# Tuning a nanobody against ribosomal protein uL29

The target was uL29, a protein of the large ribosomal subunit, from an unclassified member of candidate division NC10.

Target sequence: MKFDELKDLTAEELRQKATELQEDLFKLRLRQSTTQLENPMRIRQLRRDIARIRTAQRALADAGPGAPAKGAAQP

Starting nanobody: QVQLVESGGGLVQPGGRLRLSCAASGFTFRSYSLQWYRQSPGTERELVAAINRILGSTDYGDSVKGRFTISRDNAKTTVYLEMNSLKPEDTATYYCSADNKDDQYWGRGTQVTVSS

Co-folded model of the target and the binder:
């Protein structure tokens, strides 16, 4: 799923994906700590994805149902 | 049983392009994040490209950013690496990998050689 598609997700879907990302981040950090396999790109990727999910959650809460975002181009 | 089988490697001229494929079986492909790693003789294995299982986001190593593209096809259970503007420094064995929070699997690798 591409980041542009995050705005099409429901609040529940966003919450589920955030949980999955956080679990993956935790396990990857634990794996790096115990095996000394370094994947800083993977850690950065997961942190960025979590931040984007949180931004989408905030935007959904601020916009309310059916309201277009102020200042954004609309089709 | 889990299998990851890379193909598409070979000898190519500098500036050329290749497309690597990694066919997967034995696990629920769409539930795994996918990566391409590479290793040259005398160096550590390095992560080249990654595509995330949850959002499908991608990231790349600095030396390949803008030249390589990772993608996945869940219907064909295959991950790809499109490699453009190839350089002698890209010469390596390329390995695909699949992981989630519990498991990680590796392919056997395919050789890419960039030489005139």
């Amino acid at each position: 799923m591409k980041f542009d598609e995050l705005k099409d997700l429901t609040a529940e879907e966003l919450r589920q994906k955030a949980t999955e990302l956080q679990e993956d981040l935790f396990k990857l950090r634990l794996r790096q700590s115990t095996t000394q396999l370094e994947n800083p790109m993977r850690i950065r990727q997961l942190r960025r994805d979590i931040a984007r999910i949180r931004t989408a959650q905030r935007a959904l809460a601020d916009a309310g149902p059916g309201a277009p975002a102020k200042g954004a181009a609309q089709p | 049983q889990v299998q990851l089988v890379e193909s598409g490697g070979g000898l190519v001229q500098p500036g050329g392009r290749l497309r690597l494929s990694c066919a997967a079986s034995g696990f629920t492909f769409r539930s795994y994040s996918l990566q391409w790693y590479r290793q040259s003789p005398g160096t550590e294995r390095e992560l080249v490209a990654a595509i995330n299982r949850i959002l499908g986001s991608t990231d790349y190593g600095d030396s390949v950013k803008g030249r390589f593209t990772i993608s996945r096809d869940n219907a064909k259970t295959t991950v790809y690496l499109e490699m453009n503007s190839l350089k002698p420094e890209d010469t390596a064995t390329y390995y695909c990998s699949a992981d989630n929070k519990d498991d990680q699997y590796w392919g056997r690798g395919t050789q890419v050689t960039v030489s005139s």

The site was mostly helical. It combined the target's nonpolar L6, L21, M41, L46 and I53 with acidic E20, E23, D24 and D49, basic K17, K27, R31, R42, R48 and R52, and polar Q45. M1 and N39 lay in loops.

Numbering runs sequentially along each chain, without an antibody numbering scheme. All structures and outcomes here came from computational prediction, and none from an assay. Each variant was compared with the parent sequence, meaning the best design up to that point.

## 1. R53K, S57N and N100V

In the binder's CDR2, R53 formed a salt bridge with target D24, while S57 hydrogen-bonded to target D49 and made a backbone hydrogen bond with Q45. In CDR3, N100 had a backbone hydrogen bond with target R31.

Changing all three was predicted to be very harmful. The variant had no reliable binding pose, and the loss could not be assigned to any one mutation.

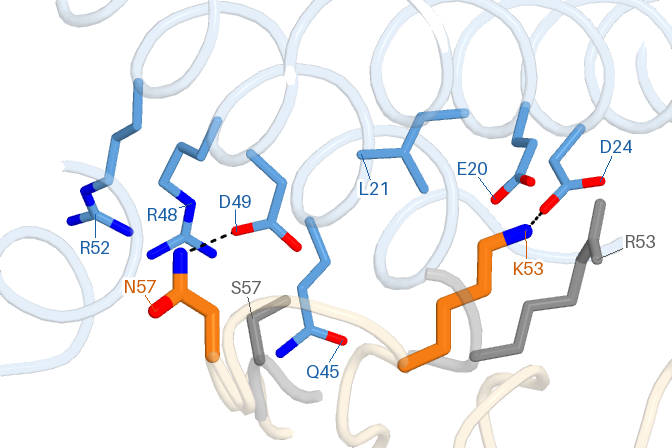
Binder S57N and R53K near target D24, Q45 and D49, with old side chains in gray, new ones in orange and target residues in blue. In every panel, a dashed line is a polar contact in that particular model; the text follows the consensus of the predictions, so the two can differ.

## 2. S57R

Here only binder S57, the partner of target Q45 and D49, was replaced. Arginine was computed to be strongly unfavorable, and the complex became uncertain. Although it could in principle pair with D49, its long side chain probably did not fit, and target R48 and R52 may have repelled it.

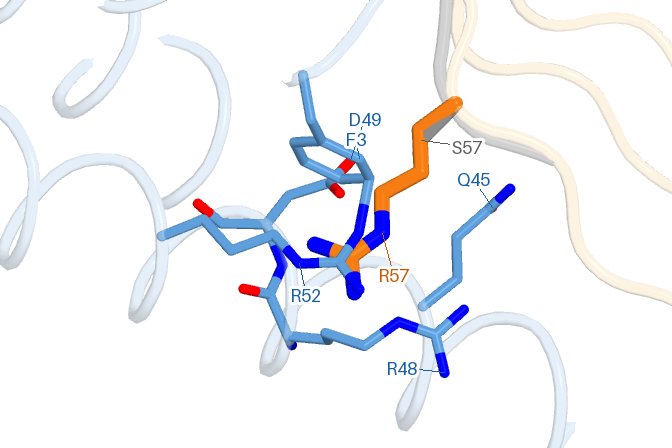
Binder S57R, overlaid on the parent's pose, near target Q45, R48, D49 and R52.

## 3. S57D

The same serine, hydrogen-bonded to target D49, became a short acid. This too was predicted to be very harmful, leaving no dependable pose. Aspartate would put negative charge beside D49 while removing a hydrogen-bond donor. With both charges faring badly, the small hydroxyl looked like the useful feature.

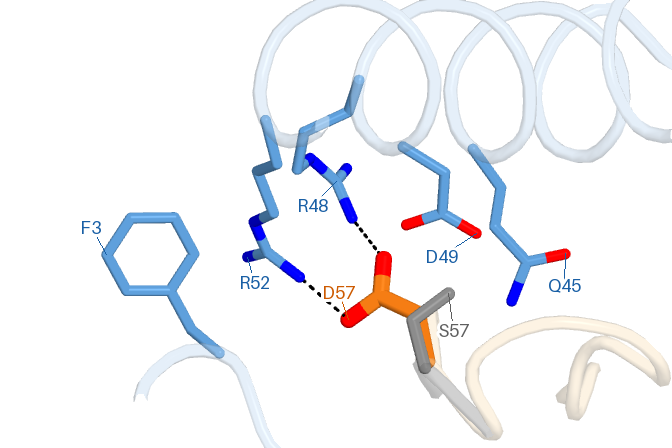
Binder S57D beside target Q45, D49 and R52.

## 4. S33P

Binder S33, in CDR1, only grazed target R42. Proline there was computed to be highly unfavorable, with no convincing placement on the target. So slight a contact did not explain the loss. Proline restricts the backbone and lacks an amide hydrogen, so it may have disturbed the nanobody's own structure.

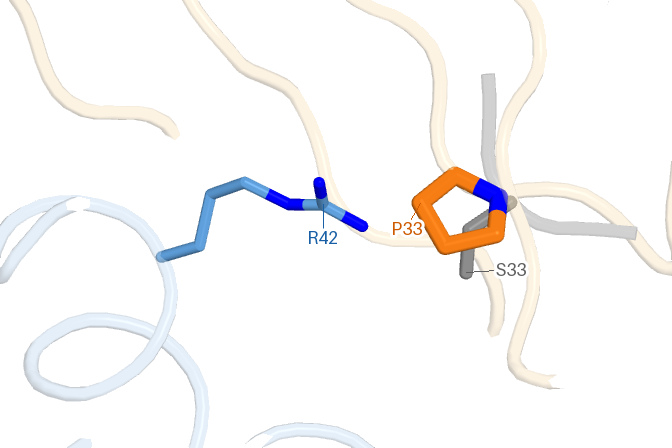
Binder S33P with target R42.

## 5. G56T, S57I and Q104R

Binder G56 shared a main-chain hydrogen bond with target M1, S57 bonded to Q45 and D49, and Q104 in CDR3 lay at the edge of target R31.

The prediction was of severe harm, and no trustworthy pose emerged. Each mutation was suspect: threonine limits a backbone that glycine leaves flexible, isoleucine has no hydroxyl, and arginine would face another positive charge.

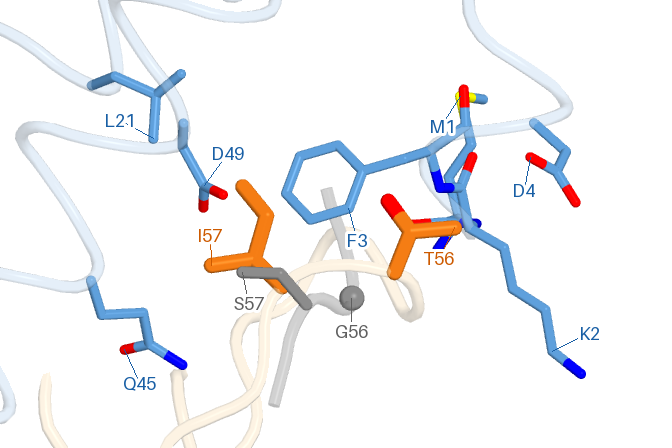
Binder S57I and G56T, overlaid on the parent's pose, near target M1, Q45 and D49.

## 6. I54G

Binder I54, in CDR2, rested against target K17, E20 and L21. Removing its side chain was computed to be strongly unfavorable, and the binding mode was no longer well defined. Glycine probably gave up packing against L21 and the carbon stems of the two charged residues, and may also have loosened the loop.

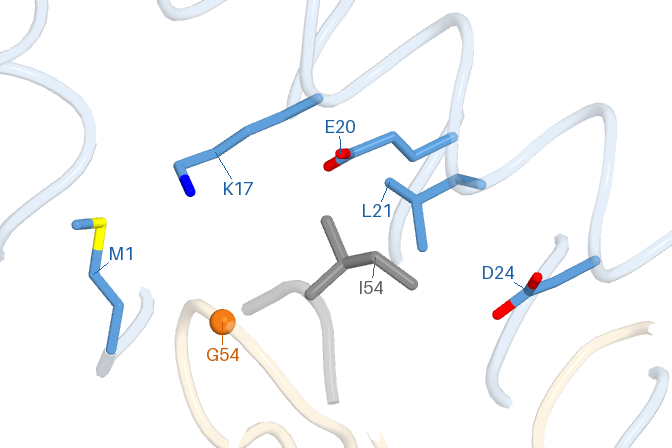
Binder I54G, overlaid on the parent's pose, near target K17, E20 and L21.

## 7. L55K, S57K and K101Y

Binder L55, in CDR2, nestled among target L6, K17, L21, D49 and I53, with a main-chain hydrogen bond to M1. S57 bonded to Q45 and D49, and K101 in CDR3 leaned on target K27.

Together the mutations were predicted to be very harmful, yielding no credible complex. Either new lysine could have been responsible, so little was learned about the tyrosine.

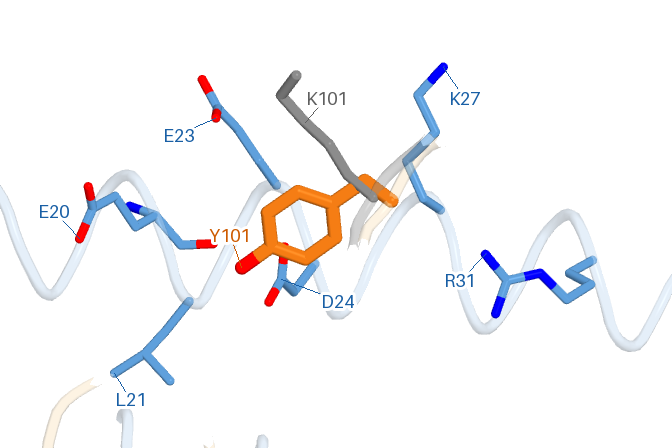
Binder K101Y, overlaid on the parent's pose, near target E23, D24 and K27.

## 8. L55E

This variant changed only binder L55, whose neighbors included target L6, L21 and I53. Glutamate was computed to be highly unfavorable, and the pose could not be trusted. Burying a charge in this partly nonpolar pocket, near acidic D49, probably cost more than any attraction to K17 could repay.

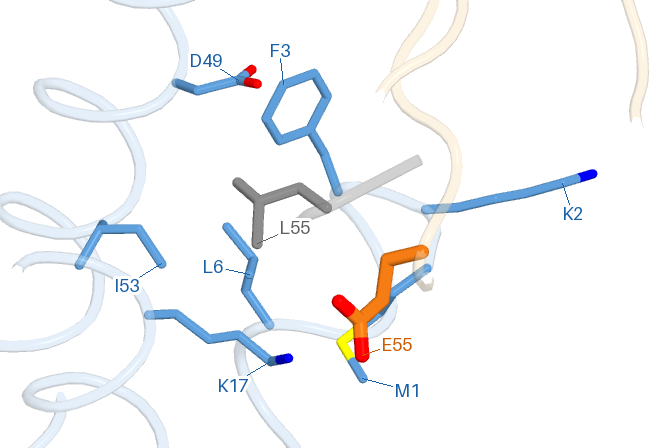
Binder L55E, overlaid on the parent's pose, among target L6, K17, D49 and I53.

## 9. D59E, D99S and D103S

Binder D59, in CDR2, lay against target M41 and formed salt bridges with R44 and R48. In CDR3, D99 paired with target R31 and R42, while D103 just reached R31.

The combination was predicted to do great harm, and no firm pose remained. Removing acids that faced arginines was a plausible cause, although lengthening D59 could also have contributed.

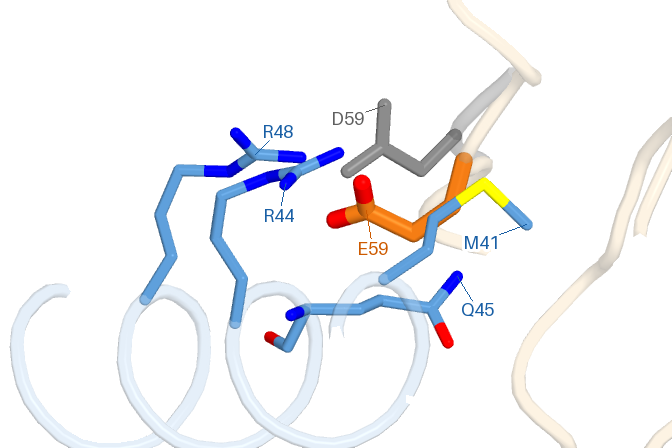
Binder D59E, overlaid on the parent's pose, near target M41, R44 and R48.

## 10. L55F

Binder L55, lodged against target L6, L21 and I53, was exchanged for another hydrophobic residue. Phenylalanine was computed to be strongly unfavorable and gave no reliable complex. Nonpolar character was apparently not enough: the pocket seemed to suit leucine's size and branching better than a broad, rigid ring.

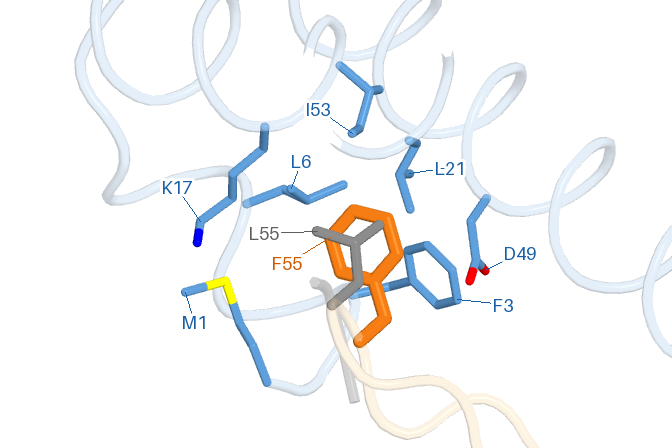
Binder L55F among target L6, K17, L21 and I53.

## 11. Q104E

Binder Q104 made only marginal contact with target R31. Turning its amide into an acid was predicted to be helpful, and this variant became the parent sequence.

E104 formed a salt bridge with R31, and binder K101 shifted its packing from target K27 to E23. The likely benefit was a complementary charge added with almost no change in shape.

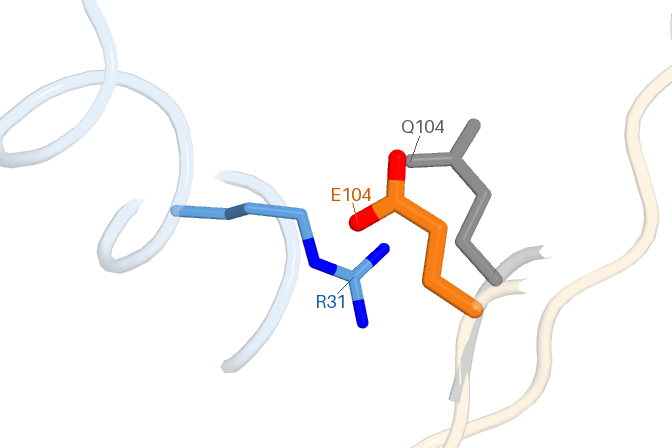
Binder Q104E with target R31.

## 12. N52H, R53F and D59E

Binder N52, in CDR2, lightly touched target L21, Q45, L46 and D49. R53 paired with target D24, and D59 with R44 and R48.

This set was computed to be very unfavorable, with the pose left in doubt, so the parent carrying Q104E was kept. Phenylalanine could not preserve the D24 salt bridge, and histidine may have crowded its neighbors, but their effects were not separated from that of D59E.

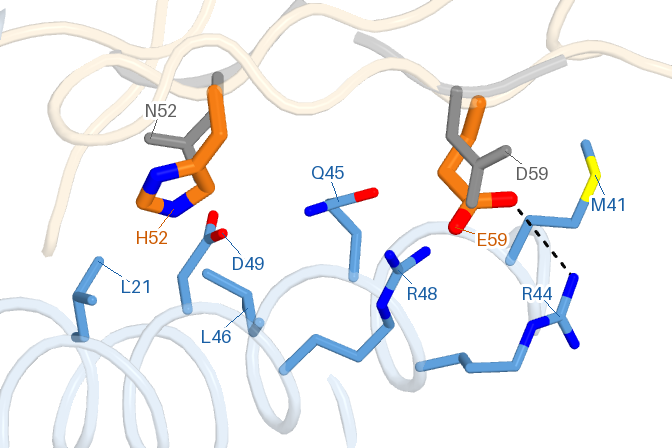
Binder D59E and N52H near target R44, Q45, R48 and D49.

## 13. I54V

Binder I54, lying against target K17, E20 and L21, was shortened by one carbon. Valine was predicted to be helpful and joined Q104E in the parent sequence.

V54 kept the same partners. Elsewhere, binder A50 gained packing against target R42, while L55 lost its packing against L21. These shifts did not clearly explain the gain. Unlike glycine, valine retained a branched nonpolar side chain, and it perhaps let the loop settle more comfortably.

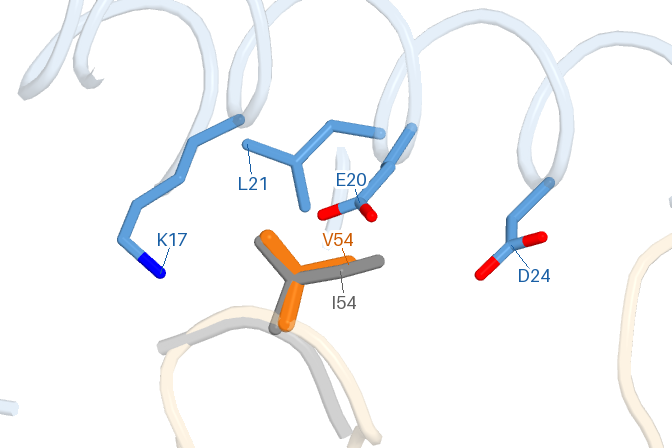
Binder I54V against target K17, E20 and L21.

## 14. L55R

In the new parent, binder L55 contacted target M1, K17, D49 and I53 and kept its main-chain bond to M1. Arginine was predicted to be severely harmful, with no convincing pose, and leucine stayed. Like the other replacements here, it probably mismatched a pocket suited to a compact aliphatic group.

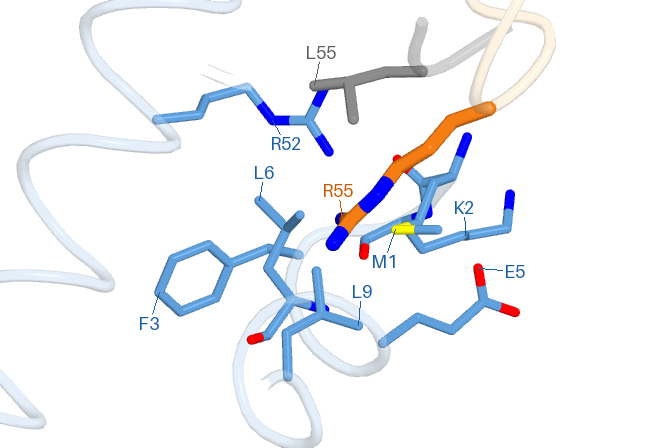
Binder L55R, overlaid on the parent's pose, near target M1, F3, L6 and R52.

## 15. A50I, S57T and T58I

All three positions lay in the binder's CDR2. A50 packed against target R42, S57 hydrogen-bonded to Q45, D49 and R52, and T58 brushed Q45.

The trio was computed to be favorable and was carried into the parent sequence. I50 still packed against R42, and I58 remained peripheral. T57 kept the bonds to Q45 and D49, lost the one to R52, and added packing against D49. Binder D59 gained a hydrogen bond and packing with Q45. Keeping the hydroxyl while adding nonpolar surface may have improved the fit, though no single mutation could be credited.

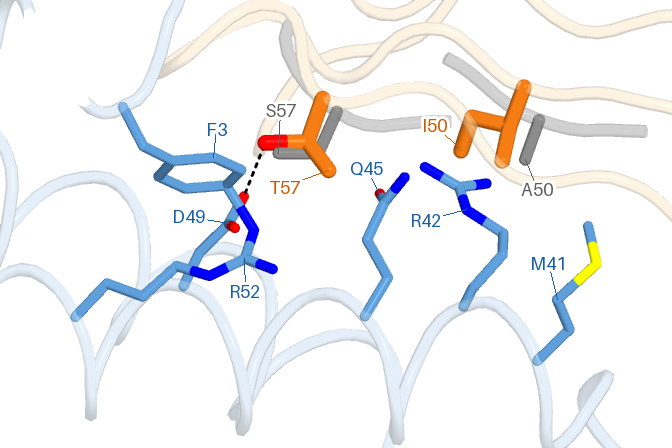
Binder S57T and A50I near target R42, Q45, D49 and R52.

## 16. S33T, T57V and N100D

Binder S33 grazed target D24 and R42. T57 packed against and hydrogen-bonded to Q45 and D49, and N100 now made its backbone hydrogen bond with target K27.

The variant was predicted to be very harmful and was dropped. T33 and D100 kept their predecessors' contacts, and binder Q35 gained a hydrogen bond to target R42. V57 retained the backbone bond to Q45 but lost the D49 hydrogen bond and its packing on Q45, while binder D59 lost its Q45 contacts. Valine is shaped like threonine but lacks the hydroxyl, making that the likeliest cause, although it was not tested alone.

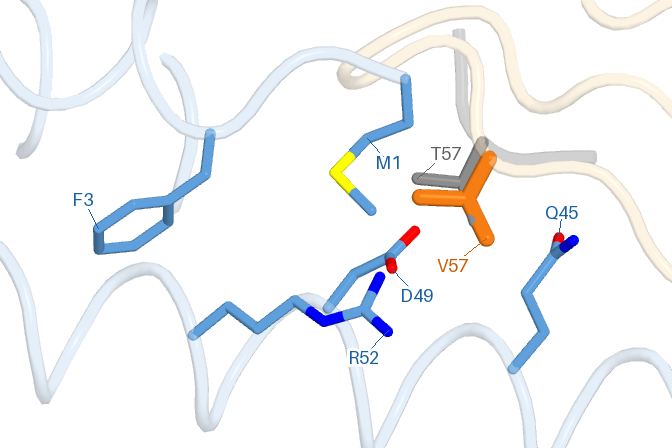
Binder T57V near target Q45, D49 and R52.

## The best design

Variant 15 was the best overall, carrying A50I, I54V, S57T, T58I and Q104E. It was computed to be far more favorable than the starting nanobody, and its interface was predicted with confidence.

Final sequence: QVQLVESGGGLVQPGGRLRLSCAASGFTFRSYSLQWYRQSPGTERELVAIINRVLGTIDYGDSVKGRFTISRDNAKTTVYLEMNSLKPEDTATYYCSADNKDDEYWGRGTQVTVSS

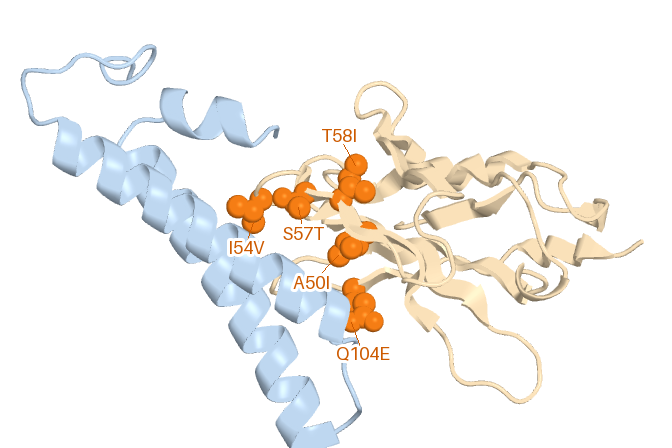
The final complex, with the target in pale blue, the binder in pale orange and side chains that differ from the start as orange spheres.

## What this target wants from a binder

The predictions favored an interface centered on the binder's CDR2. They favored leucine at 55, against target M1, K17, L21, D49 and I53, and a small branched nonpolar residue at 54, with valine preferred. Position 57 did best with serine or threonine, offering a hydroxyl to target D49 beside binder N52, which finally hydrogen-bonded to Q45 and D49. Binder Q35, L47 and I50 packed around target R42.

Around this core, the modelled interface relied on complementary charges: binder R53 with target D24, D59 with R48, D99 with K27 and R42, and E104 with R31. Only the last was tested alone.

The predictions argued against charged or aromatic residues at binder position 55, glycine at 54, proline at 33, and charge or loss of the hydroxyl at 57. With less certainty, they also discouraged disturbing the existing salt bridges.